Mutating a minibinder against a CENP-V/GFA domain-containing protein

The binder covers a surface made of exposed strands, their neighbouring loops and short helical turns on a CENP-V/GFA domain-containing protein from Pseudomonadota. Nonpolar side chains lie across this patch, with charged ones alongside them. The binder is a helical miniprotein of 71 residues. All structures and outcomes here are predicted by a model, and none is measured in an experiment.

Target sequence: MKPSELEMQAGGCVCKKVRYSLIGSPLRVTICHCTWCQRRTGSAFGVELVFHEDQVLFHPDTLSVYRHISDESGRWLDQHFCNNCGSSIGLTLESVPSIQSISVGTLDKQNWSELTNLERRHVFVRSARQWSDIPGDVEQYEEHFRN

Starting binder: MIPSDGMTDEQLDRAIDFILRYFRKQVGPGITLDDVEAYIIHQLKELADDPDDPLYKMFAALLERLRERMQ

In silico complex, binder last:
């Protein structure tokens, strides 16, 4: 496939002040059930497309960072968000250097076909809400998978 | 990460160099800066309906910088 044929993938926050473009495919999709991901998203779990940091070209504008320090590990997790409209954009983590995640709901296009074929990892499954169904045919972890 | 006041030449070059390396890895070592130019032009065409989208200006800056490097 020629580079000129690669499908454009872009997204951003609700107010469109933060925008990004994605080069190529994500490494994986992570579904995180930990209570921090539940709180930071206001949802049953977080869903992050995991990229190498150079795959994501930001137009940051109002993009801001909130640093969380895990009480258990002492390691930081940075939530990237728009400080005008509050949208969560993605994460960077001390434990997985050179990675930039993108929160899946910020994509402009919802039918990105490559996502169907990607490895999906469910992490911190012991913290999942009791009413959330986790597929039995995917990898499940009690904690974050480091590789 | 792009600064709020626009991309420097170094940031534009880093993005161009990454695009080249990415496609060399995915497609093959024969990928050149001409192929990167074609990629950027394609992205601009997909963005053309909304040239006020800051992504359009970003890819336009990438194209201008790339053409300077190709002389």
């Amino acid at each position: 496939m020629k580079p000129s044929e690669l499908e454009m993938q872009a997204g951003g926050c609700v107010c469109k002040k933060v925008r990004y473009s994605l080069i190529g495919s994500p490494l994986r999709v992570t579904i995180c059930h930990c209570t921090w991901c539940q709180r930071r998203t206001g949802s049953a779990f977080g869903v992050e497309l995991v990229f190498h940091e150079d795959q994501v070209l930001f137009h940051p504008d109002t993009l801001s960072v909130y640093r969380h320090i895990s009480d258990e590990s002492g390691r930081w997790l940075d939530q990237h968000f728009c400080n005008n409209c509050g949208s969560s954009i993605g994460l960077t983590l001390e434990s997985v250097p050179s990675i930039q995640s993108i929160s899946v709901g910020t994509l402009d296009k919802q039918n990105w076909s490559e996502l169907t074929n990607l490895e999906r990892r469910h992490v911190f499954v012991r913290s999942a809400r009791q009413w959330s169904d986790i597929p039995g045919d995917v990898e499940q972890y009690e904690e974050h998978f480091r590789n | 990460m792009i600064p709020s006041d626009g991309m420097t030449d170094e940031q534009l070059d880093r993005a161009i160099d990454f695009i080249l390396r990415y496609f060399r890895k995915q497609v093959g070592p024969g990928i050149t800066l001409d192929d990167v130019e074609a990629y950027i032009i394609h992205q601009l065409k997909e963005l053309a309906d909304d040239p006020d989208d800051p992504l359009y200006k970003m890819f336009a800056a990438l194209l201008e910088r790339l053409r300077e490097r190709m002389q």

At the start, the binder's first helix meets target Pro3, Ile23 and Asp54, its second lies against target Pro3, Ser4 and Met8, and its third covers target Arg19, Ser21 and Leu57. Each trial mutates the running best, initially the starting binder, and is compared with it. Mutations always refer to binder residues.

1. What happens with Pro3→Met + Phe23→Thr? Result: The variant comes out far behind in the prediction. Phe23, in the binder's first helix, rests against target Pro3 and Leu6, whereas threonine only grazes Leu6. Binder loop position 3 gives up a faint touch on target Pro60. Losing the ring's nonpolar cover is a plausible cause, though the mutations are not tested separately.

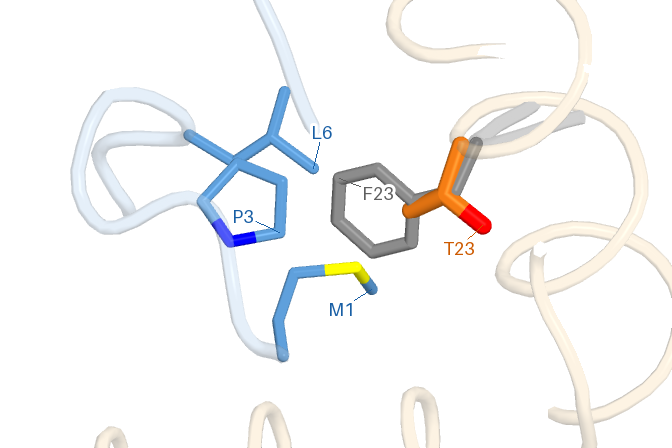
Phe23→Thr near target Met1, Pro3 and Leu6, with the old side chain gray, the new one orange and target residues blue. Dashes in these pictures mark polar contacts in a single prediction; the discussion ignores those that don't recur across predictions.

2. How does Tyr39→Trp fare in the second helix? Result: It falls behind in the prediction. Tyrosine leans on target Pro3, while tryptophan reaches target Met8 and Ile23 and hydrogen-bonds to the Leu6 backbone. However, binder His42 leaves target Ser4 and binder Glu46 leaves target Met8, so the larger ring may make its contacts at its neighbours' expense.

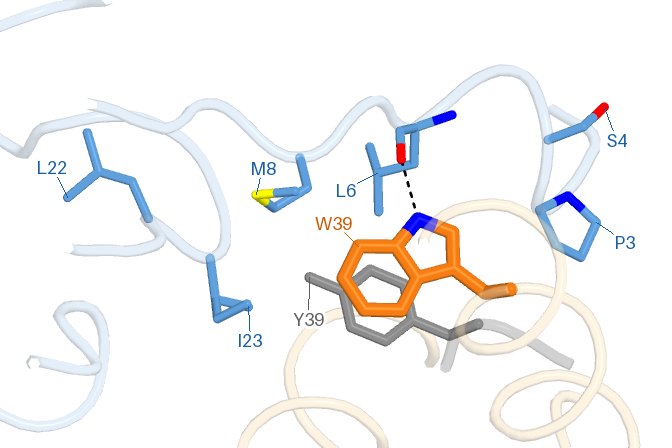
Tyr39→Trp among target Pro3, Ser4, Leu6, Met8, Leu22 and Ile23.

3. What follows from Ile2→Ala + Leu62→Val? Result: The prediction puts this pair behind. Binder loop position 2 loses its hold on target Phe58, and position 62, in the third helix, stops brushing target Leu57. Binder Ala15 now meets that leucine, apparently too little to repay shortening two nonpolar side chains.

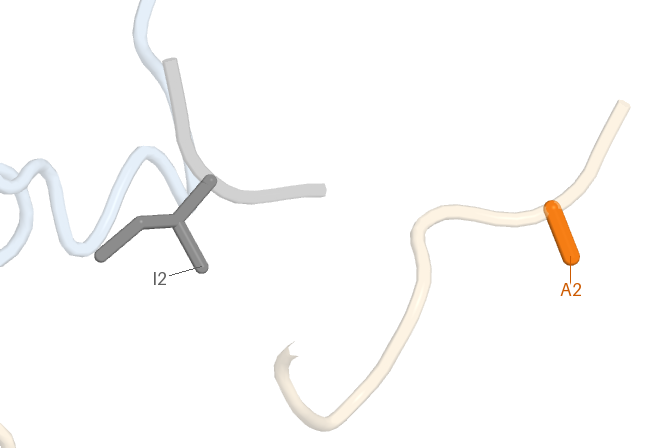
Ile2→Ala, with the old binder laid onto the new pose and no target residue near enough to draw.

4. What does Ile31→Ala do in the loop after the first helix? Result: This mutation alone leaves the design far behind in the prediction. Isoleucine sits against target Pro3, while alanine makes no lasting contact. Binder Asp35 meets the proline instead, but a charged side chain is probably a poorer partner for that nonpolar ring.

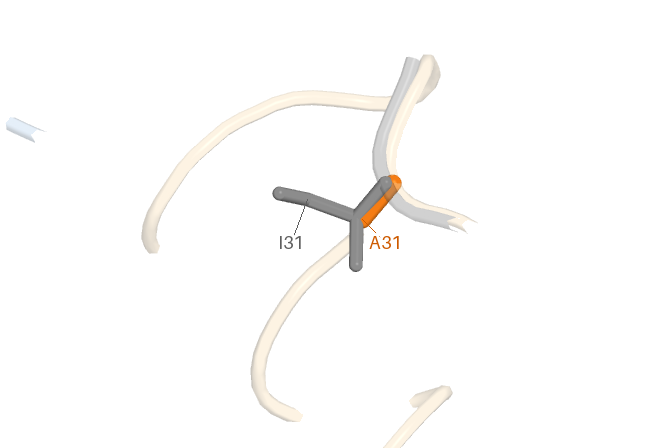
Ile31→Ala, with the old binder overlaid on the new pose and no target residue in drawing range.

5. Where does Arg14→Leu + Leu55→Ala land? Result: It lands far behind, and the model cannot place the binder reliably. Arg14, in the binder's first helix, forms salt bridges with target Glu53 and Asp54, and Leu55, in its third, nestles against target Arg19 and Tyr20. Removing either the charge or the bulk could be responsible.

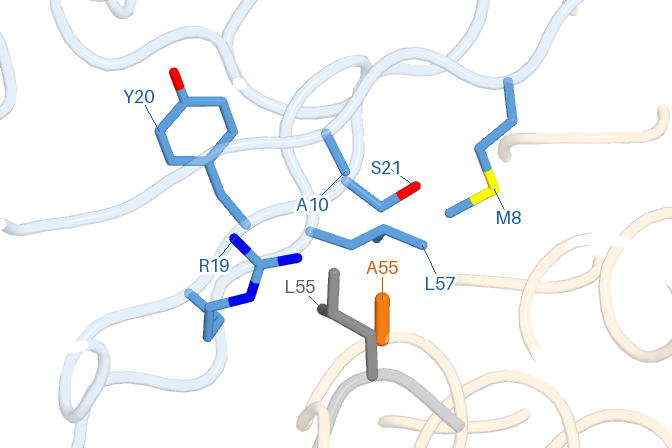
Leu55→Ala laid onto the earlier design's pose, near target Arg19, Tyr20 and Ser21.

6. How does Tyr39→Trp + Glu46→Lys compare? Result: The two designs come out about level in the prediction, so the running best stays. Tryptophan repeats its contacts from trial 2. Further along the second helix, position 46 trades contact with target Met8 for a salt bridge to target Glu7, though it also nears the like charge of target Lys109. Since tryptophan alone falls behind, lysine seems to offset its cost.

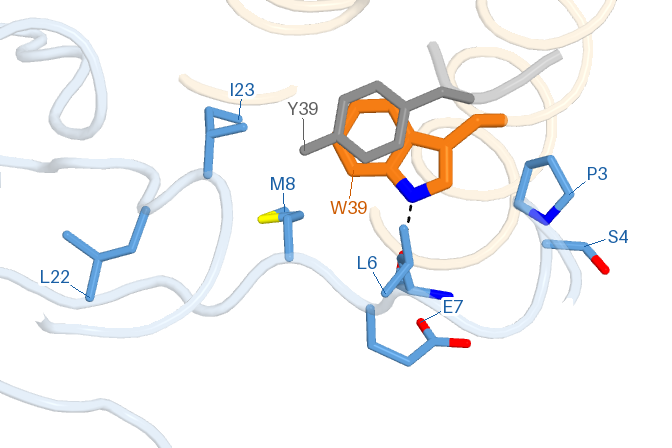
Tyr39→Trp beside target Pro3, Leu6, Glu7, Met8 and Ile23.

7. What comes of Tyr22→Phe + Leu62→Ser? Result: The pair trails far behind in the prediction. Binder Tyr22, in the first helix, covers target Ile23 and Gly24 and hydrogen-bonds to the Ser25 backbone. Phenylalanine, lacking the hydroxyl, keeps only Ile23, and serine loses the light touch on target Leu57. Either loss may matter, and a new salt bridge from binder Lys25 to target Asp54 does not rescue the design.

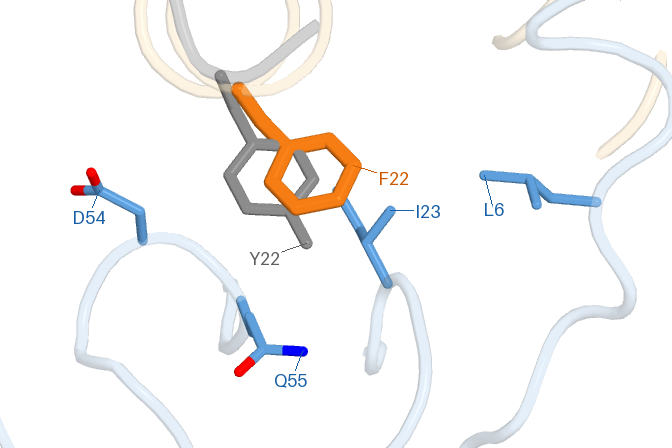
Tyr22→Phe near target Leu6, Ile23, Asp54 and Gln55, with the old binder laid onto the new pose.

8. What is the effect of Arg21→Asn in the first helix? Result: The variant comes out behind in the prediction. Neither side chain holds a steady contact with the target, so contacts do not explain this. Asparagine's low tendency to form helices is one possibility.

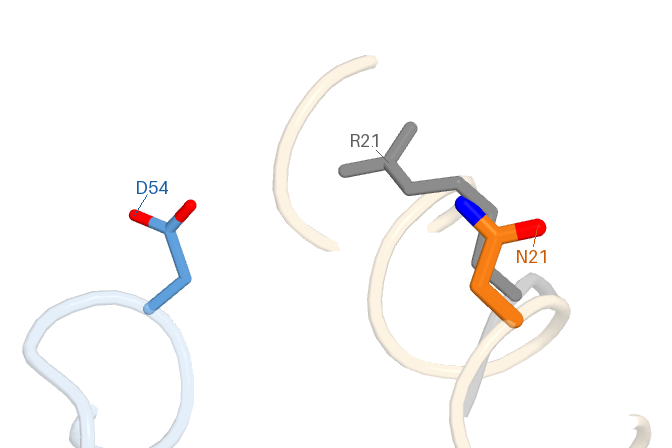
Arg21→Asn with target Asp54.

9. How does Phe23→Gln + Met58→Ala turn out? Result: The prediction places it far behind. Glutamine keeps the ring's partners, target Pro3 and Leu6, and adds a hydrogen bond to the Pro3 backbone. In the third helix, alanine scarcely reaches target Leu57, where methionine rests. Binder Glu46 and Leu47 also leave target Met8, suggesting that one hydrogen bond cannot replace the lost packing.

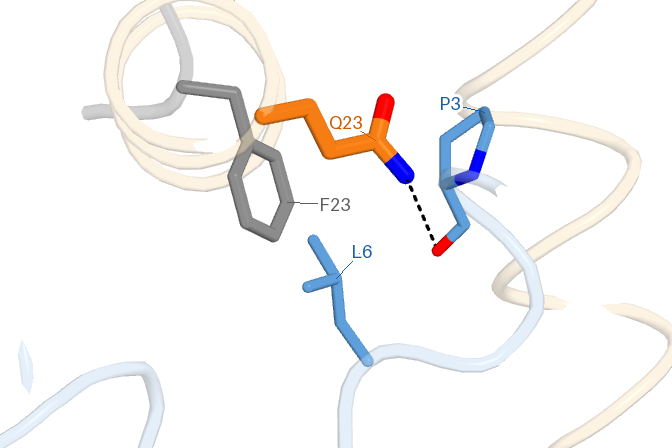
Phe23→Gln beside target Pro3 and Leu6.

10. What about Tyr22→Asn? Result: It ends far behind in the prediction. Asparagine still touches target Ile23, but exchanges the contacts with target Gly24 and Ser25 for Asp54, whose backbone it hydrogen-bonds. Binder Phe59 also loses target Met8. This single mutation suggests that a short polar group cannot stand in for tyrosine's reach and broad ring.

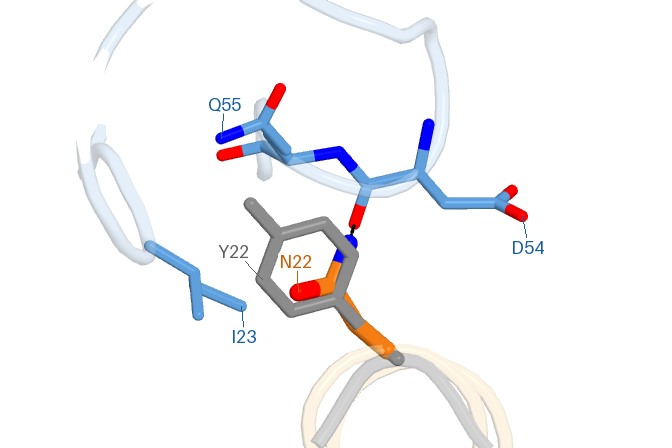
Tyr22→Asn near target Ile23, Asp54 and Gln55, with the old binder overlaid on the new pose.

11. What happens with Phe18→Ser + Phe23→Tyr? Result: The variant comes out ahead in the prediction and becomes the running best. In the first helix, binder Phe18 lies over target Ile23, Asp54 and Gln55. Serine instead hydrogen-bonds to Asp54, arguably suiting an acid better than a nonpolar ring does. Binder Tyr23 stays on target Pro3 and swaps target Leu6 for Ile23. Binder Arg21 now meets target Asp54, binder Ile19 moves to target Leu57 and binder Met7 reaches target Pro60, while binder Ile31 leaves target Pro3. Both mutations carry forward, and neither can be credited alone.

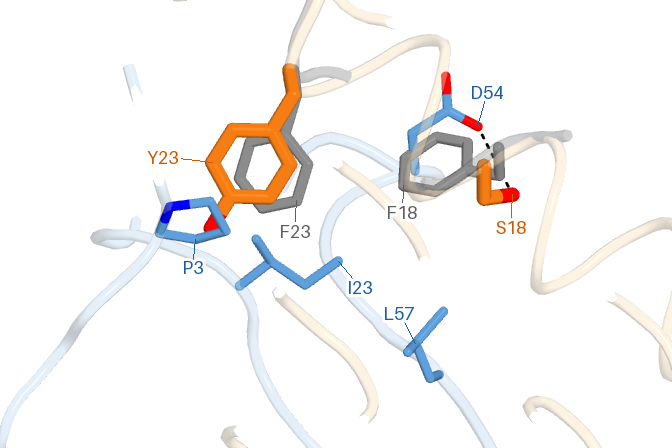
Phe18→Ser + Phe23→Tyr with target Pro3, Ile23, Asp54 and Leu57, the old binder laid onto the new pose.

12. How does Arg21→Lys fare? Result: Lysine comes out behind the new running best in the prediction. It preserves the salt bridge to target Asp54 but not arginine's close packing against that residue. Charge alone therefore seems insufficient, and arginine's flat guanidinium group may fit better.

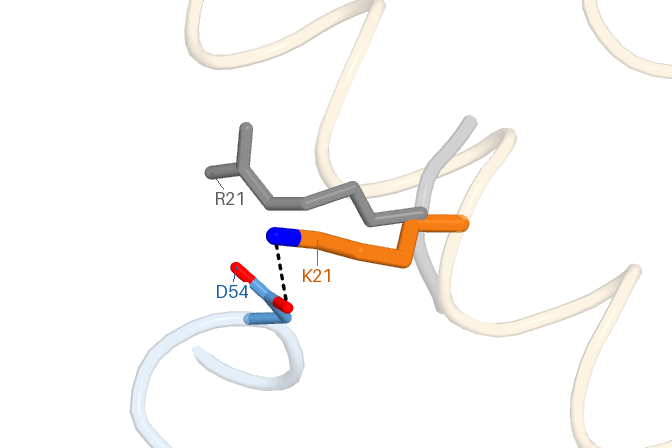
Arg21→Lys beside target Asp54.

13. What does Glu46→Met + Met58→Val bring? Result: The design drops far behind in the prediction. Position 46 only skims target Met8 with either side chain, and valine keeps target His59 while adding Leu57. Elsewhere, binder Met7 loses target Pro60 and binder Ile19 loses target Leu57. Those losses, or branched valine's poor fit in a helix, may contribute.

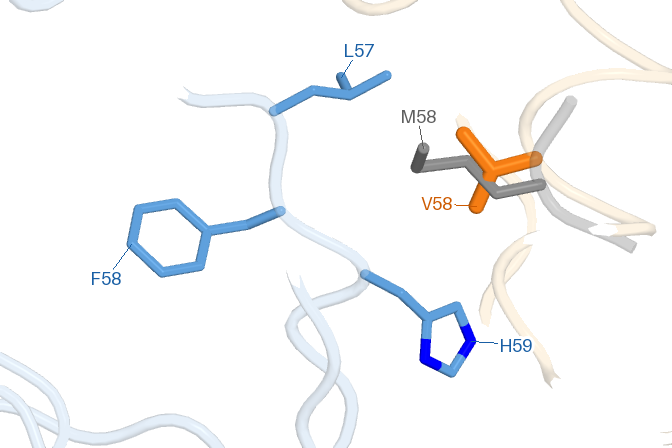
Met58→Val near target Leu57, Phe58 and His59.

14. Where does Tyr39→Leu + Met58→Thr land? Result: In the prediction it finishes behind. Position 39 moves from target Pro3 to Leu6, Glu7 and Met8, and threonine loses methionine's contact with target His59. The binder shifts, gaining contacts between its N-terminus and target Phe58 but breaking the bond from its Ser18 to target Asp54, apparently a poor exchange.

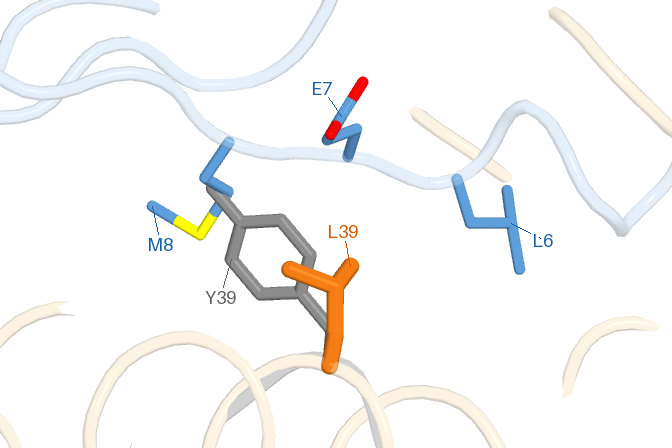
Tyr39→Leu with target Leu6, Glu7 and Met8, the old binder overlaid on the new pose.

15. What comes of Ile19→Trp + Tyr22→Phe? Result: These first-helix mutations come out far behind in the prediction. Tryptophan keeps target Leu57 and adds Ile23, while phenylalanine keeps target Ile23 and Gln55 and adds Gly24. Yet packing is lost between binder Arg21 and target Asp54, and between binder Phe59 and target Leu57. Crowding by tryptophan or the missing hydroxyl could explain it.

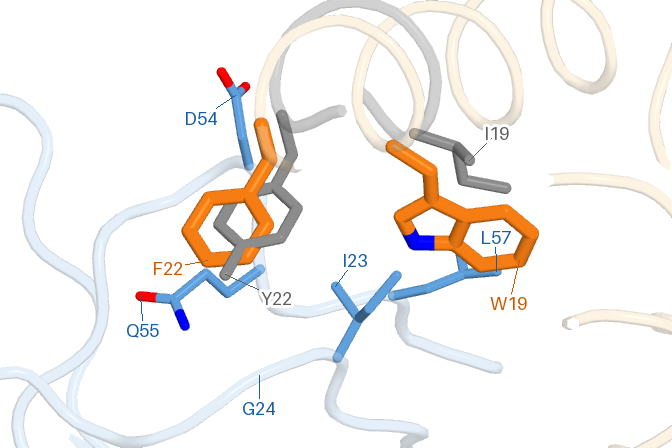
Ile19→Trp + Tyr22→Phe among target Ile23, Gly24, Asp54, Gln55 and Leu57.

16. What does Phe59→Tyr do in the third helix? Result: The prediction is essentially unchanged, and the mutation is not kept. Both rings lie on target Ser21 and Leu57, and tyrosine adds a hydrogen bond to that serine. The bond may only repay the cost of taking the hydroxyl out of water.

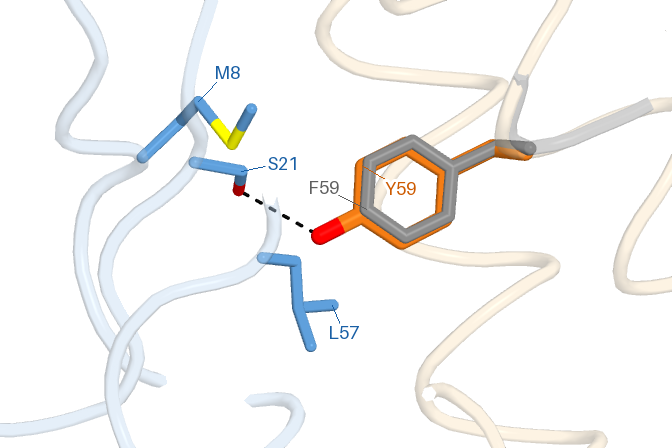
Phe59→Tyr near target Met8, Ser21 and Leu57.

17. How does Tyr23→Phe + Leu55→Tyr compare? Result: It falls far behind in the prediction, with no dependable placement on the target. In the running best, binder Tyr23 touches target Pro3 and Ile23, and binder Leu55 fits against target Arg19 and Tyr20. Since the starting binder docks with Phe23, an oversized ring at position 55 is the likelier cause, though this is not isolated.

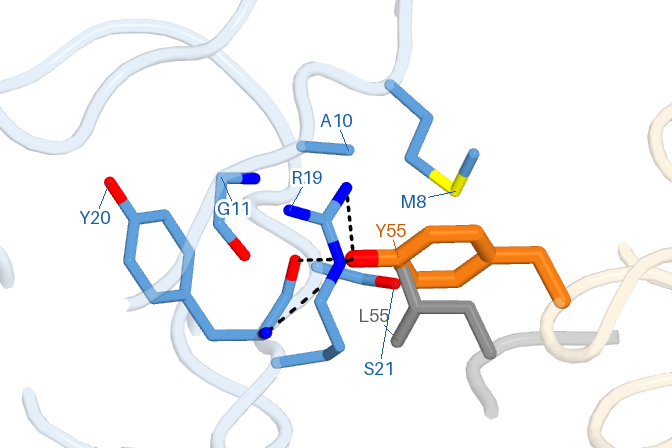
Leu55→Tyr laid onto the earlier design's pose, near target Ala10, Arg19, Tyr20 and Ser21.

18. What is the effect of Ala15→His in the first helix? Result: Histidine comes out ahead in the prediction and is kept. Alanine hardly reaches target Leu57, whereas histidine lies against it and hydrogen-bonds to the backbone of target Phe58. Binder Ile19 also regains target Ile23. A ring with polar nitrogens seems well matched to a nonpolar side chain beside an accessible strand backbone.

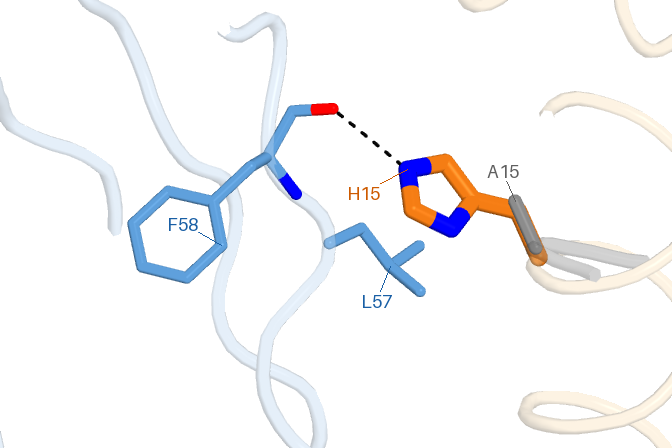
Ala15→His beside target Leu57 and Phe58.

The best design overall carries Ala15→His + Phe18→Ser + Phe23→Tyr. It comes out far ahead of the start in the prediction, with a confidently modelled interface.

Final binder: MIPSDGMTDEQLDRHIDSILRYYRKQVGPGITLDDVEAYIIHQLKELADDPDDPLYKMFAALLERLRERMQ

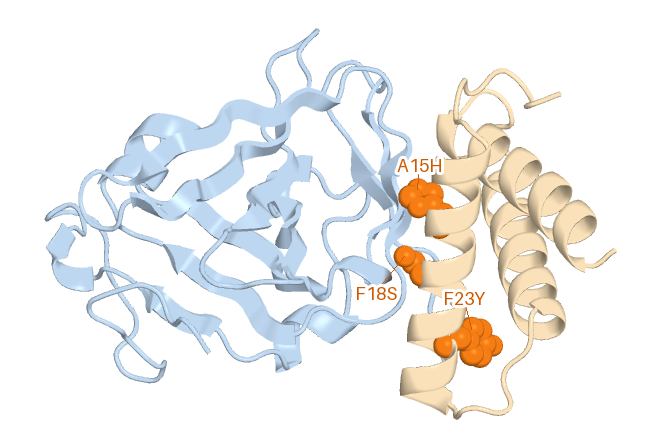
The whole final complex, with the target pale blue, the binder pale orange and the side chains that differ from the start as orange spheres.

What does this target want from a binder? The predictions favor nonpolar cover for target Pro3, Ile23 and Leu57, supplied by binder Ile19, Tyr22, Tyr23, Tyr39 and Phe59. Beside these they favor polar partners: histidine at binder position 15 for the target's Phe58 backbone, and arginine at 21 and serine at 18 for target Asp54, although serine is introduced only together with Tyr23. Binder Asp53 and Leu55 meet target Arg19 with an opposite charge and a medium-sized nonpolar side chain, while binder Met58 covers target His59.

The predictions disfavor asparagine at binder position 22, lysine or asparagine at 21, tryptophan alone at 39 and, at least in the starting pose, alanine at 31. Removing the ring at 23 or the hydroxyl at 22, or replacing Leu55 or Met58, also looks risky, though that evidence comes from paired mutations. An added contact or hydrogen bond does not by itself put a design ahead, so weigh each against the packing it displaces.